The target is an OLD protein-like TOPRIM domain-containing protein from Bacillales.

Target sequence: MIVEGDTEEVVIRETVARMPEDMYKDFSYNWEVVKARGKAAIIPLVKYFNALGIYPNVIHDRDGGIEKAFNFNKSILDAVGDPNRVFPIKECMEDLLGYKSSSSDKPYKAYHFINSNWGKKWEDINPEWRGIIEQIIYGKKEINTSYIGVAATKDEN

Starting minibinder sequence: MSKRQKRRRAILSDARYLVRLVEQFEEAIEESDSDDYDADKAEASDEINEYVVDFAEEEREYFQ

In silico complex, binder last:
């Protein structure tokens, strides 16, 4: 999965720490987190992975109040080519989690917020965020899953 | 370390390098201060995309 930066990496690390054992093993085997360090690099990363036969999921900030950043959202969707693999987050990760964003120490503030507000179990994670991760992991199988050939059932049809 | 794990680590290393390269290209384009920026941006975008495809093809050959 491709994410925008260090804040998202922290949030995912705290999410993985709360996974049940079977989910953790599946995530560890089938998934990797790649930081784009902004929206501009998401598009080349998607093209790079597609050239390798890898079709990533993308989590990015919506950024509706930032015209240059918001304009990338359509280009990201076009590059991915499948809306089921693109997850625009409200306006940003901090908005989704429910605390006020700041220009400094964003990853540390996310860590502090999560450890103050999430319990240690999977069900204690922010429900909207948990739902996104469940949809990525379980809603659509990676190319390397055992039932790529069973894609003939075509649940997406 | 397994062959699968080696491929996975190499792909991640390449992805990080690509992100740095894109940042460098984006900075160079923005420093141009061109009002013909849309045309320059479109040309530079095509160059970045060609580089990305070539880079992926080199990695595919290496991991055949």
């Amino acid at each position: 999965m491709i994410v925008e930066g260090d804040t998202e990496e922290v949030v995912i690390r705290e999410t993985v720490a709360r996974m049940p054992e079977d989910m953790y093993k599946d995530f560890s085997y089938n998934w990797e987190v790649v930081k784009a360090r902004g929206k501009a690099a998401i598009i080349p990363l998607v093209k790079y992975f597609n050239a390798l036969g890898i079709y990533p999921n993308v989590i990015h900030d919506r950024d509706g109040g930032i015209e240059k950043a918001f304009n990338f959202n359509k280009s990201i969707l076009d590059a991915v080519g499948d809306p089921n693999r693109v997850f625009p987050i409200k306006e940003c990760m901090e908005d989704l989690l429910g605390y006020k964003s700041s220009s400094s120490d964003k990853p540390y503030k996310a860590y502090h917020f999560i450890n103050s507000n999430w319990g240690k179990k999977w069900e204690d994670i922010n429900p909207e965020w948990r739902g996104i991760i469940e949809q990525i992991i379980y809603g659509k199988k990676e190319i390397n899953t055992s039932y790529i050939g069973v894609a003939a059932t075509k649940d997406e049809n | 370390m397994s062959k699968r794990q080696k491929r996975r680590r190499a792909i991640l290393s390449d992805a990080r390098y690509l992100v740095r390269l894109v940042e460098q290209f984006e900075e160079a384009i923005e420093e141009s201060d061109s009002d013909d920026y849309d045309a320059d941006k479109a040309e530079a975008s095509d160059e970045i995309n060609e580089y990305v495809v070539d880079f992926a093809e080199e990695e595919r050959e290496y991991f055949q």

All structures and outcomes here are computed predictions, and none has been tested by experiment.

## Candidate 1: E30R

E30R, in the binder's first helix, leaves the prediction essentially unchanged. Neither glutamate nor arginine makes lasting contact with the target, which probably explains why reversing the charge matters so little. The starting sequence remains the working design.

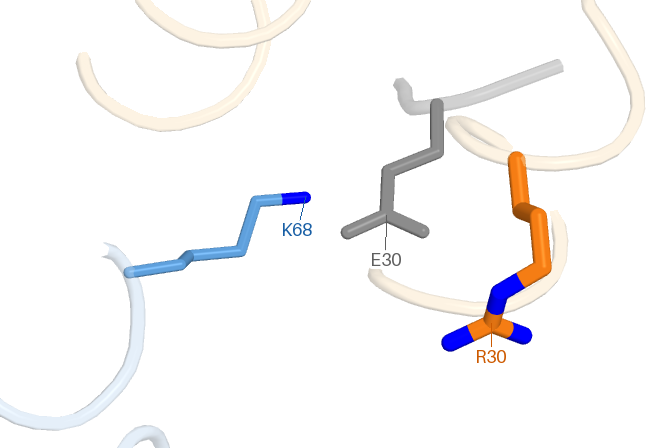
E30R is shown near target K68, with the old side chain gray, the new one orange and target residues blue. Each close-up shows one of several predicted models, with close polar atoms joined by dashes; the description keeps to bonds found in a majority of the models.

## Candidate 2: E23N

E23N, also in the first helix, comes out about level and is not kept. Binder E23 lies against R37, in a target loop, and forms a salt bridge with it. Neutral asparagine cannot supply that charge pairing, but its placement is too uncertain to say what it does instead.

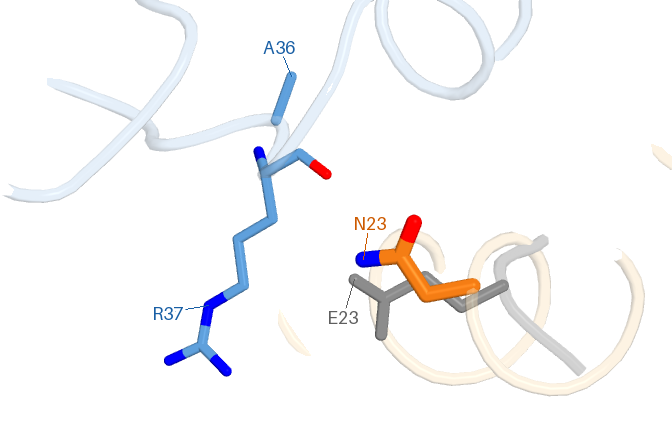
E23N is shown with target A36 and R37.

## Candidate 3: R60Y

R60Y, in the second helix, brings no clear predicted change and is set aside. The arginine donates a hydrogen bond to the backbone of target A51, whereas tyrosine rests against target L52. A nonpolar contact may be roughly compensating for a polar one.

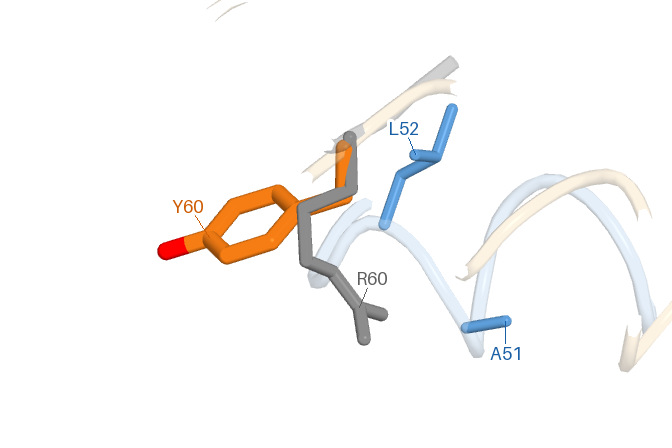
R60Y is shown with target A51 and L52.

## Candidate 4: N49S

With N49S in the second helix, the modelled interface improves. Both asparagine and serine touch target K47, and the new contacts appear elsewhere: binder D38 meets target K68, and binder S45 hydrogen-bonds to the backbone of target A40. The smaller side chain may let the helix settle differently against the target. N49S enters the working design.

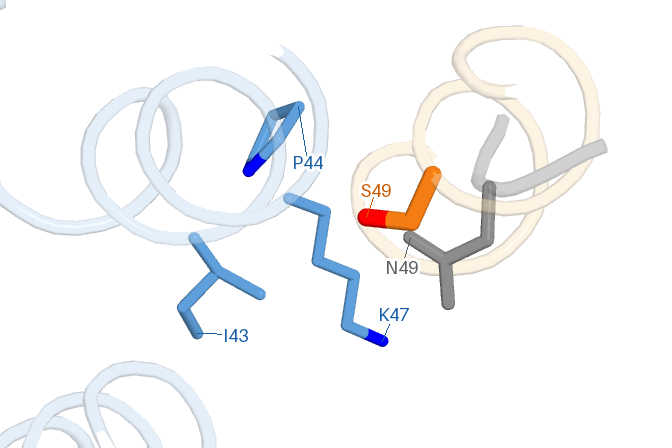
N49S is shown with target I43, P44 and K47.

## Candidate 5: L12F and V53R

Together, L12F and V53R are computed to be about neutral. In the first helix, leucine 12 lies against E32 on a target strand. The larger phenylalanine also reaches target V34, F49 and I148. Position 53, in the second helix, has no persistent contact as either residue, and binder S49 loses touch with target K47. More contact does not necessarily mean a better prediction, and neither mutation is kept.

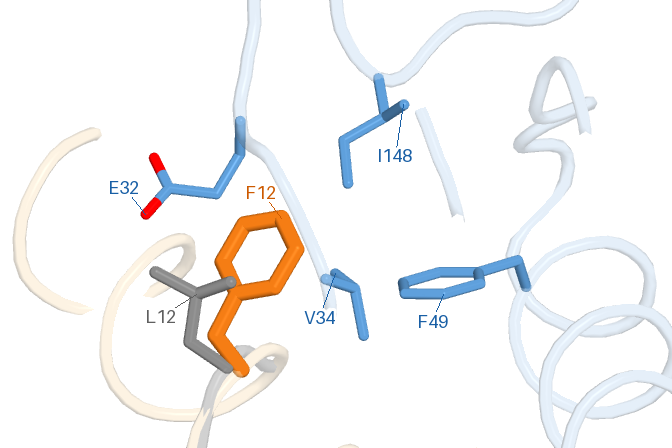
L12F is shown with target E32, V34, F49 and I148.

## Candidate 6: S45L

S45L, in the second helix, ties with the working design and is not adopted. Leucine gives up serine's hydrogen bond to the target A40 backbone for nonpolar contact with target A40, P44 and F72. Binder L18 shifts from target Y48 to P44 and L45, binder K41 gains target F72, and binder V52 loses target K47. These exchanges may cancel out.

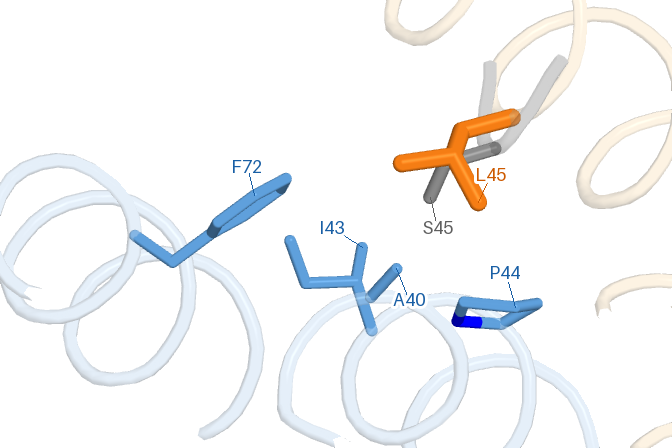
S45L is shown with target A40, I43, P44 and F72.

## Candidate 7: L12I and D14N

The first-helix pair L12I and D14N makes little difference to the prediction and is not kept. Isoleucine touches target E32 as leucine does, and binder I11 gains target I54. Asparagine preserves aspartate's hydrogen bond and close contact with target Y48, suggesting that position 14 needs a hydrogen-bonding group more than a charge.

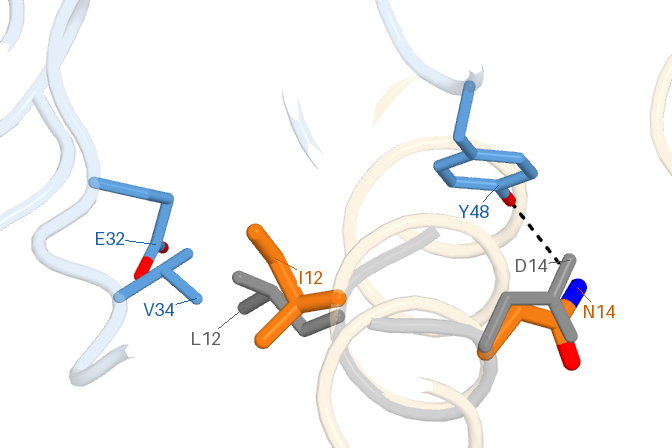
L12I and D14N are shown with target E32, V34 and Y48.

## Candidate 8: I48M

I48M, in the second helix, is computed to be unfavorable and is dropped. Isoleucine sits against the ring of P44 in a target helix, while methionine cannot be placed reliably. A compact, branched side chain may suit this spot better than a long, flexible one, though the uncertain structure cannot confirm it.

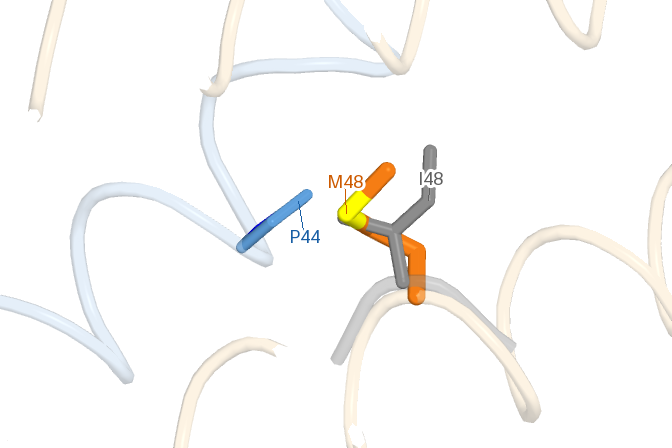
I48M is shown with target P44.

## Candidate 9: R7L, R8A, L12E and D38E

Combining R7L, R8A, L12E and D38E gives a large predicted loss, and all are discarded. In the working design, binder R8 hydrogen-bonds to the backbone of target S28, Y29 and W31 and forms a salt bridge with target E32. Binder R7 grazes target L52, L12 touches target E32, and D38 touches target K68.

None of the replacements has a dependable modelled position. Alanine cannot make arginine's bonds, and glutamate at 12 would put a negative charge near target E32. Both are plausible causes, but this candidate cannot separate them from the other mutations.

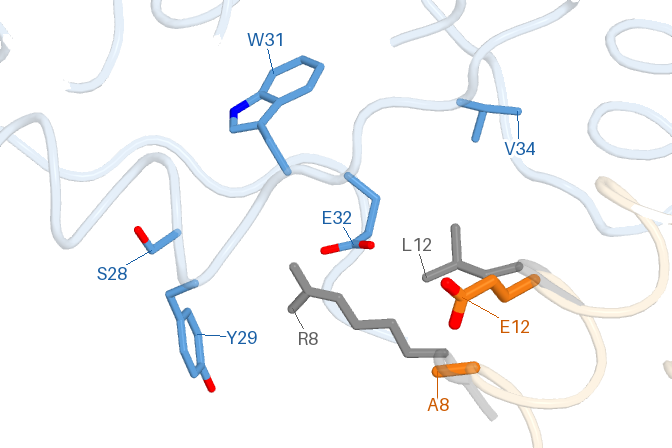
R8A and L12E are shown with target S28, Y29, W31, E32 and V34.

## Candidate 10: R60K

R60K comes out ahead in the prediction and joins the working design. Like the arginine it replaces, lysine hydrogen-bonds to the target A51 backbone and leans on target L52. Its charged tip and hydrocarbon stem suit those two roles, but the unchanged contacts do not explain its advantage.

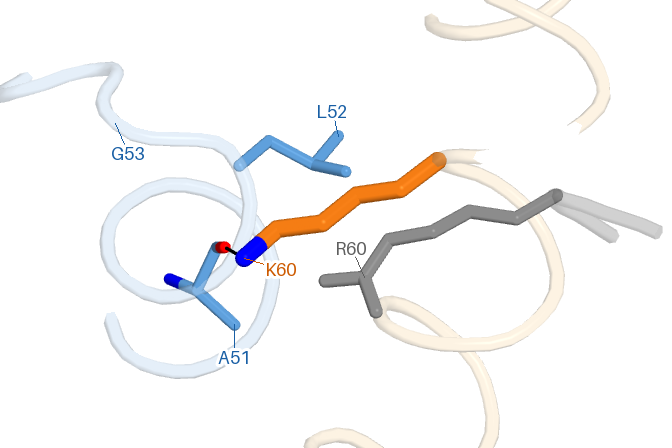
R60K is shown with target A51, L52 and G53.

## Candidate 11: L12H

The modelled interface deteriorates sharply with L12H, so leucine stays. Histidine keeps the contact with target E32 and even adds a hydrogen bond to it, while binder I11 loses target L52. Since candidates carrying isoleucine or phenylalanine here held level, polarity seems a likelier problem than size. A new hydrogen bond may not repay the cost of shielding a polar group from water.

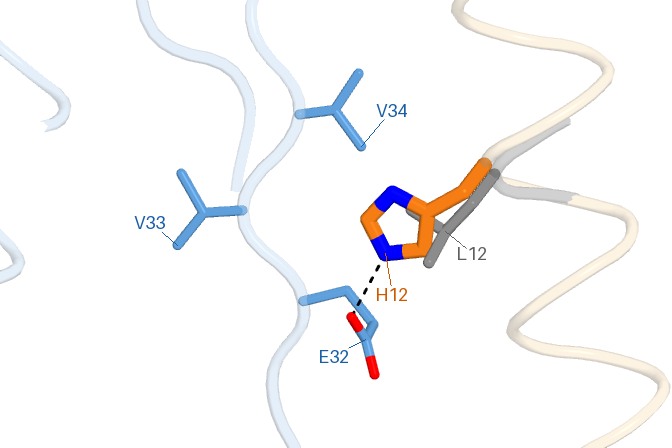
L12H is shown with target E32, V33 and V34.

## Candidate 12: K6R

K6R, early in the first helix, yields a predicted gain and is carried forward. Both residues are positively charged and neither stays in contact with the target, so the interface contacts offer no explanation.

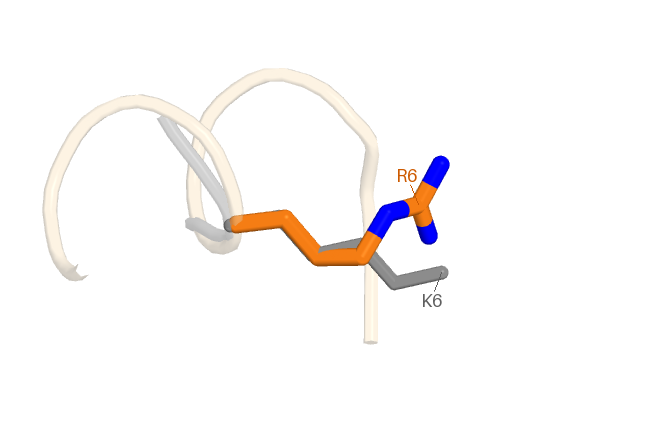
K6R is shown with no target residue close enough to draw.

## Candidate 13: E57K

E57K, in the second helix, is inferior by the score and is not adopted. Glutamate only brushes target A51, and lysine has no lasting contact. Binder E23 gains contact with target R37, as does binder S49 with target P44, so the contacts do not readily account for the loss.

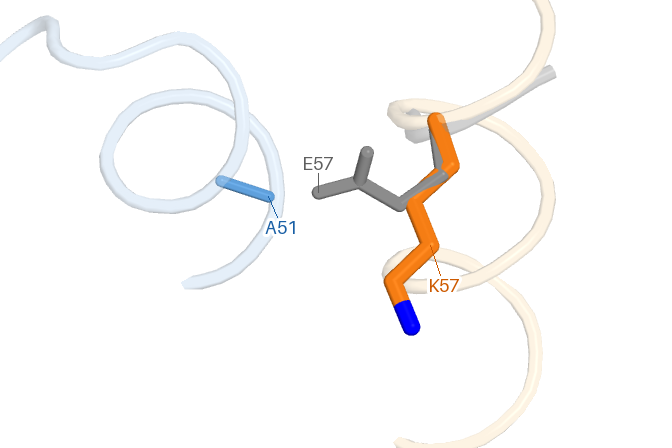
E57K is shown with target A51.

## Candidate 14: A56G

A56G, also in the second helix, falls far behind in the prediction and is rejected. Alanine's methyl group nestles against target Y48 and L52, whereas glycine only skims these residues and A51. Binder E59 gains a hydrogen bond to target Y48 and binder E23 gains contact with target R37, without rescuing the result. Losing the methyl probably loosens a snug hydrophobic fit, and glycine also tends to destabilize helices.

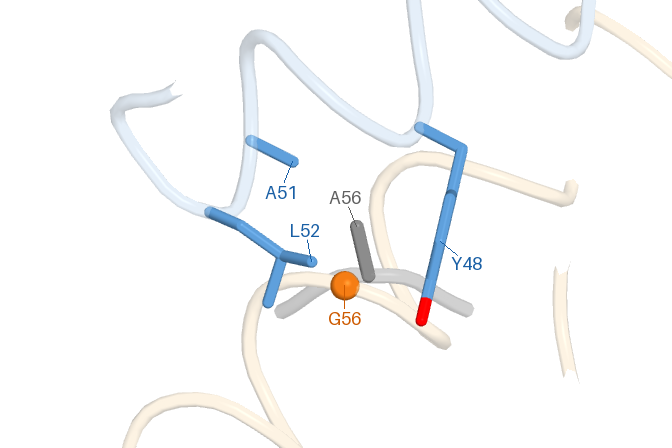
A56G is shown with target Y48, A51 and L52, with the old binder laid onto the new pose.

## Candidate 15: S45L, I48V, V52A and E57K

S45L, I48V, V52A and E57K together produce a large predicted gain, and all enter the working design. Serine 45 has no stable contact by this stage, while leucine reaches target A40, P44 and F72. Valine 48 keeps the contact with target P44. Alanine 52 retains target P44 and Y48 but releases K47, and lysine 57 gives up a faint contact with target A51.

Elsewhere, binder L18, E23 and S49 gain contact with target L45, R37 and P44, respectively. Binder V22 loses target A40, and binder K60 loses target L52.

Alone, S45L was neutral and E57K unfavorable. Smaller residues at 48 and 52 may let the second helix seat more closely and make better use of the leucine, but no single mutation can take the credit.

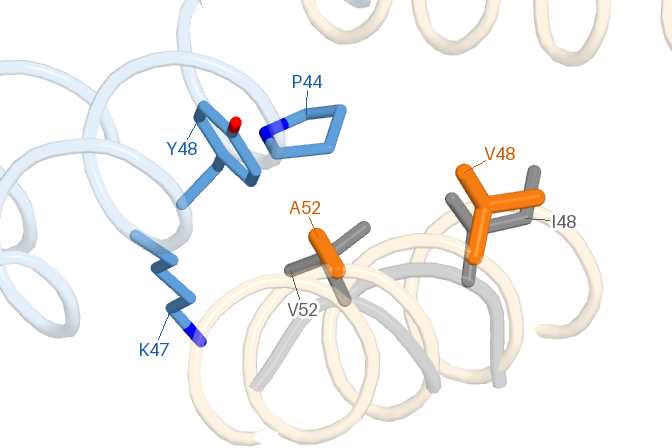
V52A and I48V are shown with target P44, K47 and Y48.

## Candidate 16: A39E

A39E, in the second helix, is computed to be unfavorable and is left out. Neither residue engages the target steadily. The cause might lie in the binder's own fold or charge, but the contacts do not reveal it.

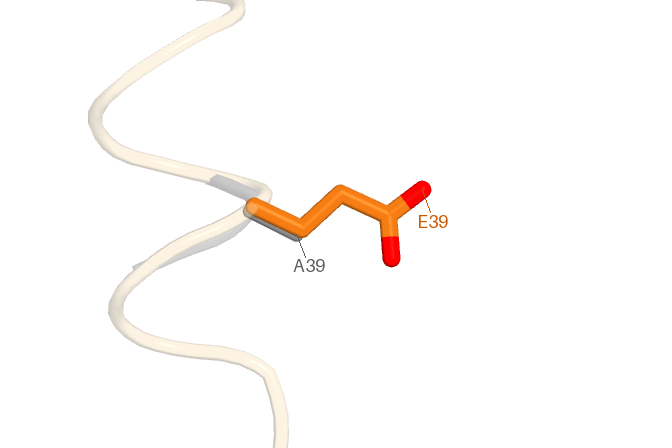
A39E is shown with no target residue close enough to draw.

## Candidate 17: A10E and E59R

The candidate with A10E and E59R is superior by the score and becomes the working design. Position 10, in the first helix, stays clear of the target. Position 59, in the second, only grazes target Y48 and L52 as either residue. Binder K60 regains target L52, while binder E23 lies less closely against target R37. These small shifts neither explain the gain nor show which mutation supplies it.

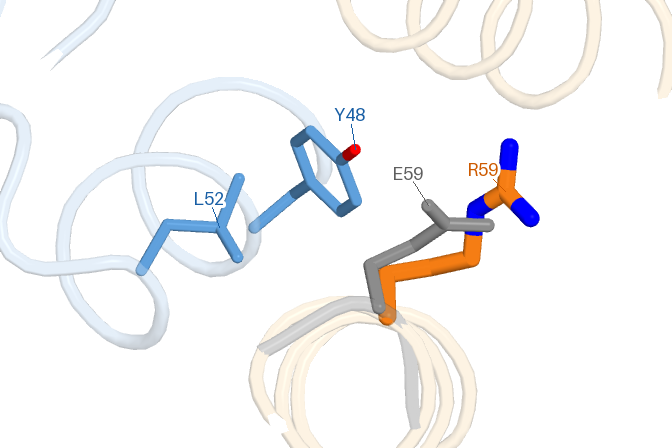
E59R is shown with target Y48 and L52.

## Candidate 18: L12F, E26Y, V53Q and F63L

L12F, E26Y, V53Q and F63L come out behind in the prediction and are not kept. Phenylalanine 12 adds target V34 and F49 to its contact with E32, and tyrosine 26 rests against target A40, which glutamate only brushed. Glutamine 53 touches target K47 as valine does, while leucine 63 loses a slight contact with target L52.

Binder A15 gains target F49, but binder L18 loses target L45 and binder K60 loses target L52. The added bulk may disturb existing packing, though no individual mutation can be blamed.

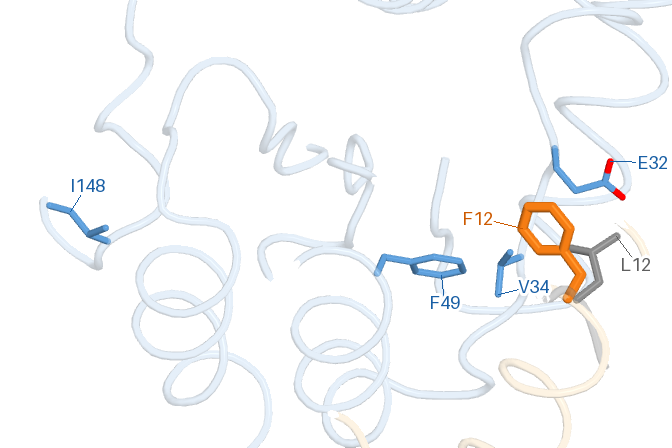
L12F is shown with target E32, V34, F49 and I148.

## The resulting design

The best design overall is candidate 17, which carries K6R, A10E, S45L, I48V, N49S, V52A, E57K, E59R and R60K. It is far ahead of the start in the prediction, and its interface is modelled with confidence.

Final sequence: MSKRQRRRREILSDARYLVRLVEQFEEAIEESDSDDYDADKAEALDEVSEYAVDFAKERKEYFQ

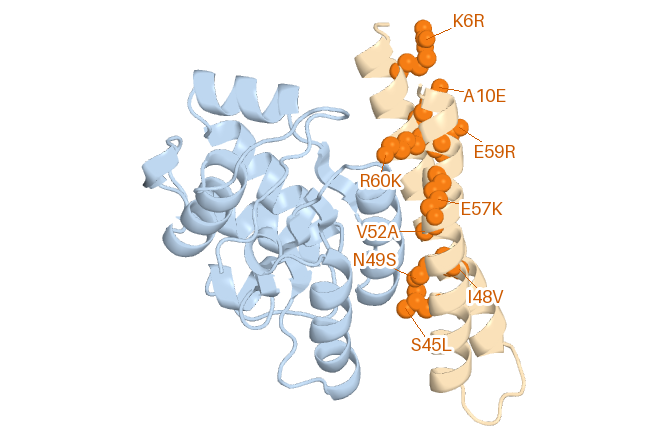
The final complex is shown with the target pale blue, the binder pale orange and side chains that differ from the start as orange spheres.

## What the predictions favor

The predictions favor a largely hydrophobic face against the target helix that runs from A40 to L52. The binder's first helix supplies aliphatic residues: I11 against target F49 and L52, L18 against L45 and Y48, V19 against A36, R37 and L45, and V22 against A41. In the second helix, the favored combination is leucine at 45, reaching target A40, P44 and F72, with compact V48, S49 and A52 around target P44. Binder F55 and A56 lie against target Y48, and lysine is preferred at 60, beside target L52.

Polar contacts border this face. Binder R4 and R8 hydrogen-bond to the target backbone around Y29, and R8 pairs with target E32. Position 14 offers a hydrogen bond to target Y48, for which aspartate or asparagine appears to serve. Binder E23 and D38 form salt bridges with target R37 and K68, although the one at 23 seems dispensable. Most of the first helix's contact residues were never varied alone, so their importance is inferred from the modelled structure.

The predictions argue against histidine at 12, where nonpolar residues appear to fit best, and against methionine at 48 and glycine at 56. Removing R8 or placing an acid at 12 also looks risky, though those changes were only tried within one group. Extra bulk or an extra hydrogen bond brings no dependable gain, and the largest predicted advance comes from changing several second-helix side chains together.